# Redesigning a nanobody against a bacterial ASCH domain

The surface this nanobody covered on its target, a bacterial ASCH domain-containing protein, was a patch of strands and loops, largely hydrophobic but with some polar and charged side chains.

Target sequence: MNHLVFLEPRAMELEKILSGVKTMIAKEFDPARSNGHSVRPGDRLYFLRNKDECDLRVKATVVRVVPLINCLNEDLSQTLKEMQPKLQLTEEQFDFWSTTKQVLLVEFVSAQKITPIHVASNKITDRSDWIAFEDFSLITE

Starting nanobody: DVQLQESGGGLVQAGGSLRLSCAASGSISDFLILGWWRQAPGKEREFVARIDSEGRTALADSVKGRFTISIDSAENTLALQMNRLKPEDTAVYYCFAYDYRSYWGQGTQVTVSS

The two are predicted to dock like this:
Amino acid sequence: MNHLVFLEPRAMELEKILSGVKTMIAKEFDPARSNGHSVRPGDRLYFLRNKDECDLRVKATVVRVVPLINCLNEDLSQTLKEMQPKLQLTEEQFDFWSTTKQVLLVEFVSAQKITPIHVASNKITDRSDWIAFEDFSLITE
Amino acid sequence: DVQLQESGGGLVQAGGSLRLSCAASGSISDFLILGWWRQAPGKEREFVARIDSEGRTALADSVKGRFTISIDSAENTLALQMNRLKPEDTAVYYCFAYDYRSYWGQGTQVTVSS
Repeated sequence: MNHLVFLEPRAMELEKILSGVKTMIAKEFDPARSNGHSVRPGDRLYFLRNKDECDLRVKATVVRVVPLINCLNEDLSQTLKEMQPKLQLTEEQFDFWSTTKQVLLVEFVSAQKITPIHVASNKITDRSDWIAFEDFSLITE
Repeated sequence: DVQLQESGGGLVQAGGSLRLSCAASGSISDFLILGWWRQAPGKEREFVARIDSEGRTALADSVKGRFTISIDSAENTLALQMNRLKPEDTAVYYCFAYDYRSYWGQGTQVTVSS
């Protein structure tokens, strides 16, 4: 399974990923929603700088998924602190995720630049920051 | 394809106890997270308890000290022991399992009368 992941440019996330210091990303997880796409080890991530970006510039491979479901706030904050060397969250991001009840921490390897792949915005109907897709023909012209 | 089936719901007086069970069509030890959610009429589904693959548990503040979540490896079931039940515990209780996909049971009704 492939995933489009729209990054936060104000947090310099794409730059942190390309430098190799950031190897983990947080994802909101809502087990009550019936249509959520699951991420699993072996899946491919394709990063975009932000929601306005139309070119896939970086790919990576998922190696670990850590589900943090309804942890106590203190336990969640402690886990985020332990993972901060990989997460590289800003203070604002840390505060946001430390109050989120259901989170997946997604670790990846082999982040690398690719020749940009143009995404056809008219083929993307989901407005979330994380979009699963099976085949590039579904998102390209 | 995993199927979850809850049992053990029913009508009980306030202060009473119930034990819910959830059977899975596959091995229950294969899941990263197992848990219970509940939904009262007109409300959103809310978290009750979960247990992870290392046996670590978490419970909602509203049930902490009254409910216990456990795995019965011999029976291949997830259990929720509910003690000191209150009328506000009245809901449909859903079994939940996660292995990179989310699975839900059909739910079992728990009704606590005053």

Residues are numbered sequentially along each chain, not by an antibody scheme. In the starting design, the binder's CDR3 residues F96 and Y98 rested on the target's F29, while Y100 lay against the target's R40, P41 and V65. Every structure and binding outcome here was computed, not measured. Each variant was built on, and compared with, the best design so far, called the parent sequence.

1. Here was the takeaway for F96W with R101D: predicted binding improved. R101 had sat near the target's R40, positive beside positive, whereas D101 formed a salt bridge with it and a hydrogen bond to the target's S38. W96 kept phenylalanine's hydrophobic partners, the target's F29, P31 and I69. Either change could have contributed, and both were carried forward.

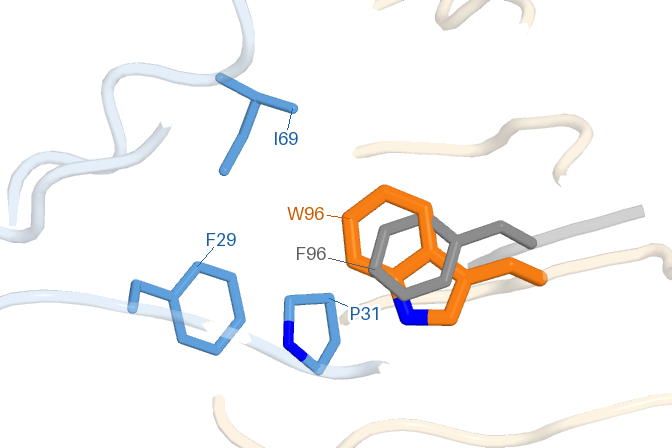
F96W beside the target's F29, P31 and I69, with the old side chain gray, the new one orange and target residues blue. In every panel, a dashed line is a polar contact in that particular model; a bond that most other predictions lack is treated as absent in the text.

2. Y100W on the target: probable impairment. Tryptophan touched the target's R40, P41 and V65 as tyrosine had, but the binder's neighboring D99 lost its backbone hydrogen bond to R40. The larger ring may have nudged the loop.

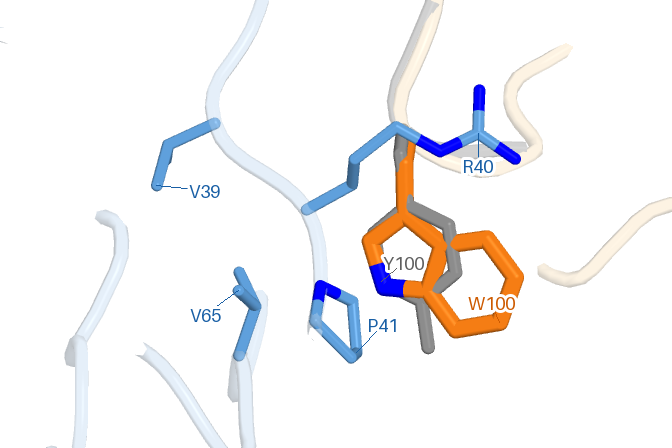
Y100W with the target's V39, R40, P41 and V65.

3. The Y98V variant's predicted binding fell far below the parent sequence's. Y98 had rested on the target's F29 and P67, and with valine no reliable placement of the binder emerged. A short, branched side chain probably could not replace that broad aromatic surface.

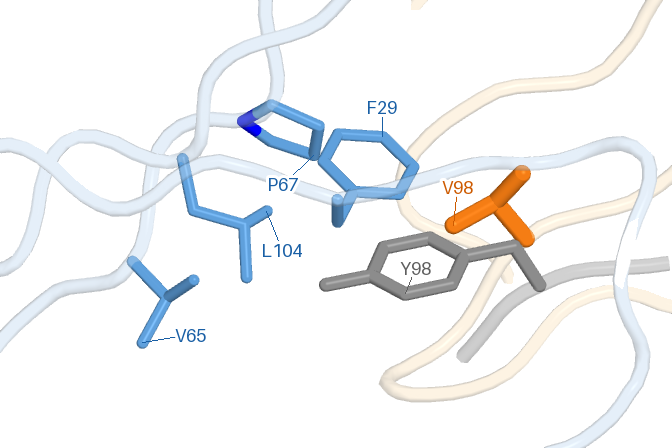
Y98V with the target's F29, V65, P67 and L104.

4. When Y98F, D101E and S102L were made together, predicted binding went down. F98 added the target's I69 and L104 to its contacts, and L102 settled against F29 and I69. However, the longer E101 gave up the target's S38 and R40 for hydrogen bonds to S34 and the G36 backbone, and the binder's R45, F47 and R50 lost packing. No single change could be blamed.

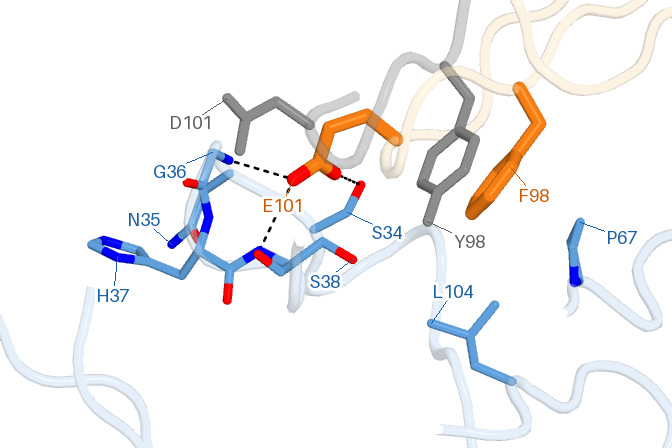
Y98F and D101E with target residues including S34, G36, S38, P67 and L104.

5. On the matter of Y98L, predicted binding suffered. Leucine still reached the target's F29 and P67, but the binder's D99 lost its backbone hydrogen bond to R40, and its R50 stopped packing against I69. A flat ring may have supported the surrounding interface better than an aliphatic chain.

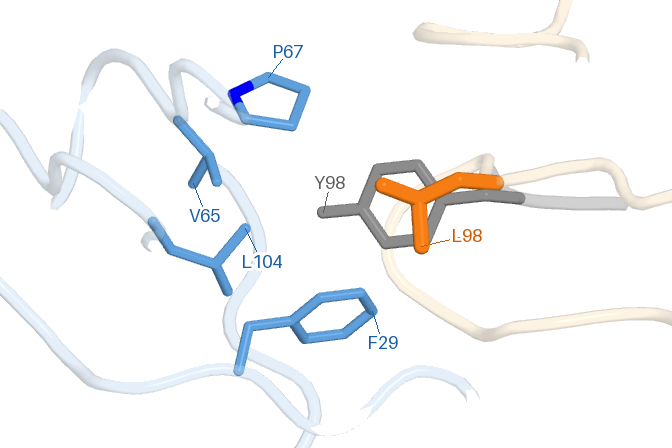
Y98L with the target's F29, V65, P67 and L104.

6. The takeaway for Y98D with S102E was that predicted binding deteriorated sharply. The complex was too uncertain to read contacts from. Y98 had covered the target's F29 and P67, and S102 had grazed F29 and P31, so both changes brought charge to a nonpolar surface, where shedding water was presumably costly.

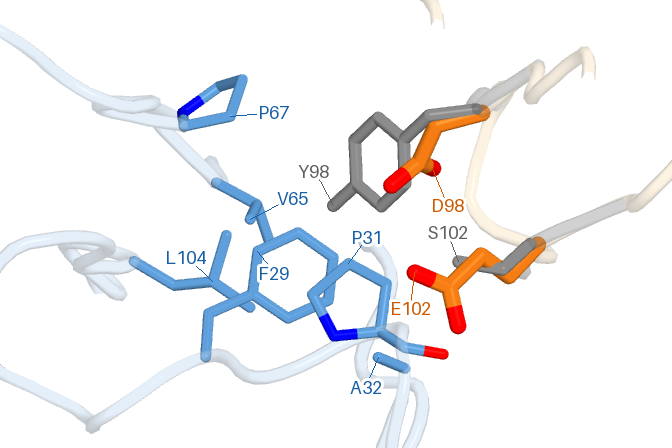
Y98D and S102E, laid onto the parent's pose, near the target's F29, P31 and P67.

7. Y100F on the target: probably a wash. Phenylalanine kept the packing against the target's R40, P41 and V65 and the backbone hydrogen bond to S38, suggesting that the hydroxyl added little. The parent sequence kept its tyrosine.

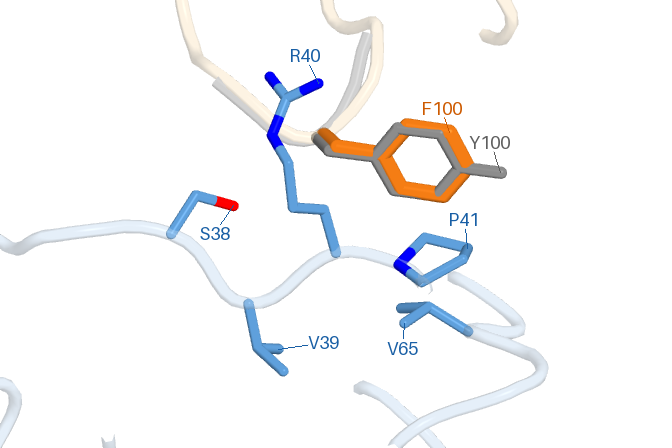
Y100F with the target's S38, V39, R40, P41 and V65.

8. The variant combining W96I, Y98I and D101L was predicted to underperform the parent sequence by a wide margin. It had no dependable binding pose. It removed the rings over the target's F29, P31 and P67 along with the carboxylate facing S38 and R40, and those losses could not be separated.

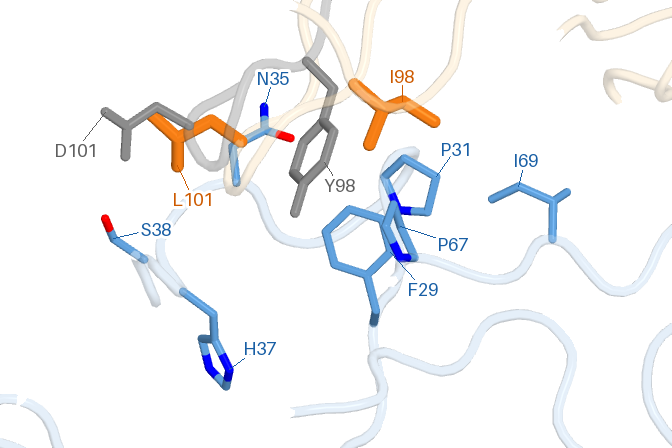
Y98I and D101L with target residues including F29, P31, S38 and P67.

9. With R50K in the binder's CDR2, predicted binding went up. Arginine had lain against the target's I69 and hydrogen-bonded to its backbone. Lysine instead formed a salt bridge with the target's E74, perhaps a better use of the positive charge. In the framework, F47 moved from the target's N70 to C71, and K64 met L72. This variant became the parent sequence.

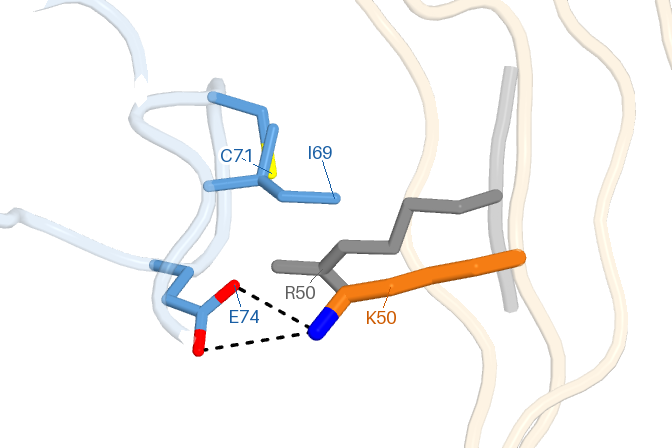
R50K with the target's I69, C71 and E74.

10. As for Y98K with D101T and S102G, predicted binding suffered badly. No trustworthy pose was found. Lysine put a charge where a ring had covered the target's F29 and P67, threonine could not form a salt bridge with R40, and glycine left no side chain for P31. Any of these might have hurt.

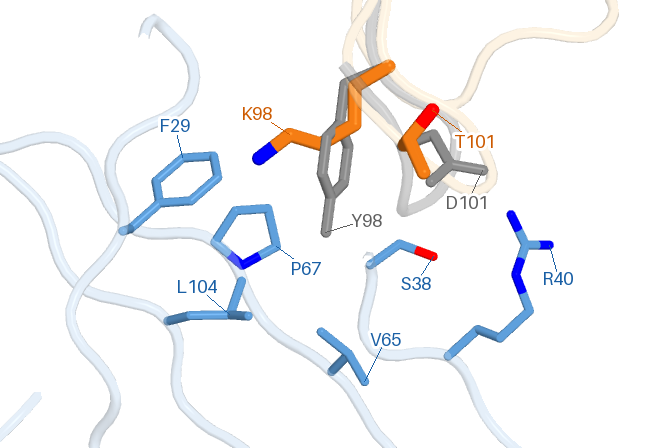
Y98K and D101T, laid onto the parent's pose, near the target's F29, S38, R40 and P67.

11. The takeaway for Y98L, now alongside K50, was a steep decline in predicted binding. Leucine again touched the target's F29 and P67, but the binder's W96 lost F29, F47 slipped from C71 back to N70, and K64 left L72. Position 98 seemed to influence how the whole binder sat.

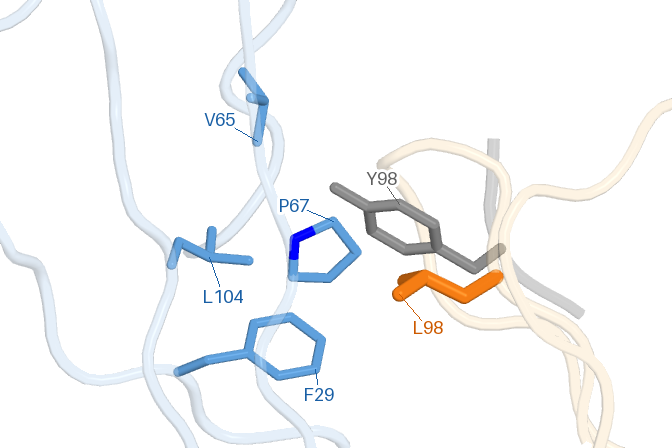
Y98L in the K50 background, with the target's F29, V65, P67 and L104.

12. D101T on the target: probably no real difference. Threonine kept the hydrogen bond to the target's S38 without the salt bridge to R40. That bridge therefore looked dispensable, and variant 10's trouble more likely involved Y98K or S102G. D101 stayed.

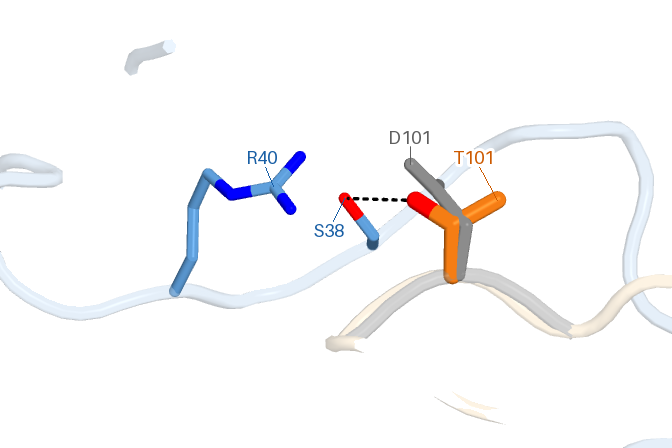
D101T with the target's S38 and R40.

13. The variant with I33V, Y100L and D101F trailed the parent sequence badly in predicted binding. Its position on the target was unresolved. It shortened the CDR1 side chain touching the target's P67, removed the ring over R40, P41 and V65, and put a bulky hydrophobe where a polar group had met S38. Each was a plausible cause.

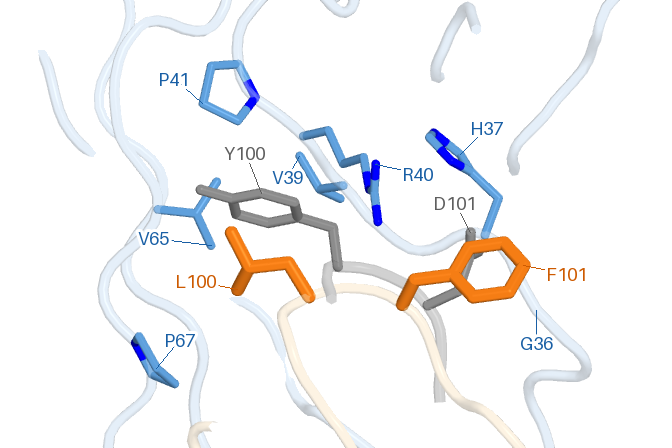
Y100L and D101F with target residues including H37, R40, P41 and V65.

14. When D99N was made, predicted binding stayed put. The binder's backbone hydrogen bond to the target's R40 gave way to a glancing contact, while its D61 gained packing against L72. Neither that bond nor the negative charge appeared essential, so the bond's loss alone probably did not explain variants 2 and 5. The change was not kept.

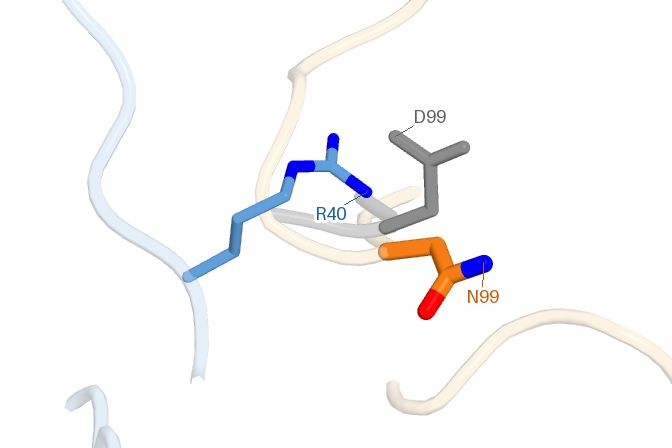
D99N with the target's R40.

15. On the matter of S102L alone, predicted binding weakened. Serine had touched the target's P31, and leucine reached F29 as well. The binder's Y100 regained a backbone hydrogen bond to S38, while its K64 lost L72. These contacts did not clearly explain the decline.

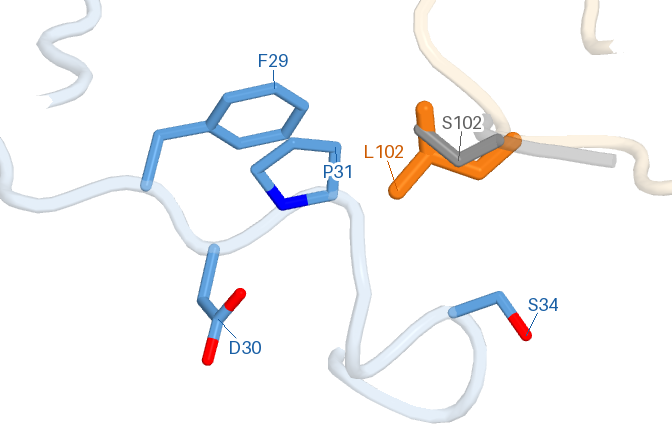
S102L with the target's F29, D30, P31 and S34.

16. Here was the takeaway for T57Y, A58G and S102N: predicted binding improved. T57 had only brushed the target's N73, whereas Y57 hydrogen-bonded to it through its own backbone. The binder's L59 now packed against the target's L72 and made a backbone-to-backbone hydrogen bond with it, perhaps because glycine, itself barely in contact, let CDR2 settle closer. N102 stayed on the target's P31, though W96 lost F29. The credit could not be divided, and all three changes were carried forward.

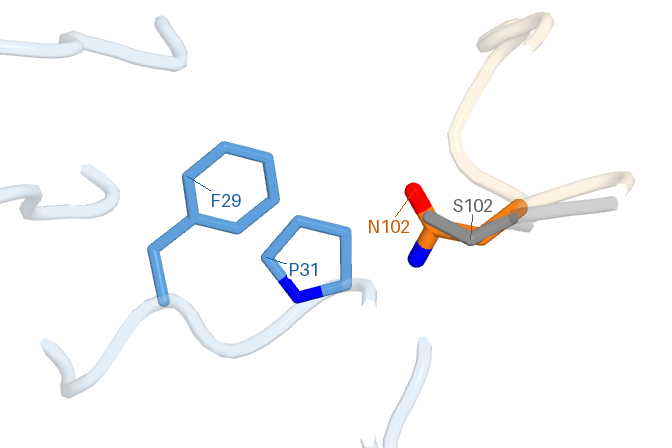
S102N with the target's F29 and P31.

17. G58A with Y100I on the target: probable severe impairment. Isoleucine kept the target's R40 but lost P41 and V65, and the binder's D99 and D101 lost their hydrogen bonds to R40 and S38. A58 only skimmed the target, but nearby L59 stopped packing against L72. With both loops disturbed, either change could have been responsible.

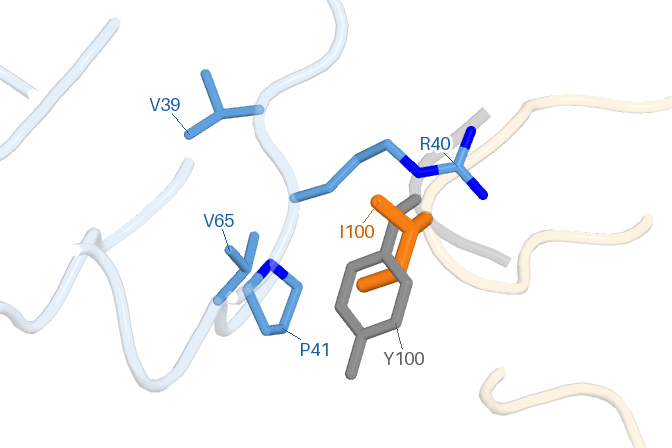
Y100I with the target's V39, R40, P41 and V65.

The best design overall was variant 16, carrying R50K, T57Y, A58G, F96W, R101D and S102N. Its modelled interface was confident, and its predicted binding was far better than the starting nanobody's.

Final sequence: DVQLQESGGGLVQAGGSLRLSCAASGSISDFLILGWWRQAPGKEREFVAKIDSEGRYGLADSVKGRFTISIDSAENTLALQMNRLKPEDTAVYYCWAYDYDNYWGQGTQVTVSS

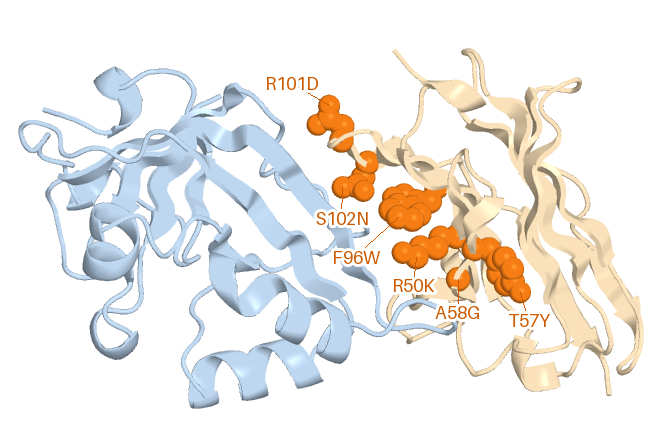
The final complex, with the target pale blue, the binder pale orange and side chains that differ from the start as orange spheres.

For this target, the predictions favored aromatic CDR3 side chains over the hydrophobic surface. Binder position 98 was best as tyrosine, covering the target's F29 and P67, and position 100 accepted tyrosine or phenylalanine over R40, P41 and V65. W96 covered the target's P31 and I69, although its benefit was never isolated. Position 101 suited a short polar residue, aspartate or threonine, that could hydrogen-bond to the target's S38, and the best designs had serine or asparagine at 102.

In CDR2, the predictions favored lysine at 50, paired with the target's E74, and a loop that met L72 and N73 through its backbone, as seen with Y57, G58 and L59. The binder's I33 and framework residues W37, R45, F47, K64 and W104 completed the interface.

The predictions argued against valine or leucine at 98, tryptophan at 100 and leucine at 102. On weaker evidence from combined changes, they also disfavored charge at 98, aliphatic residues at 100, and large hydrophobes or long charged side chains at 101.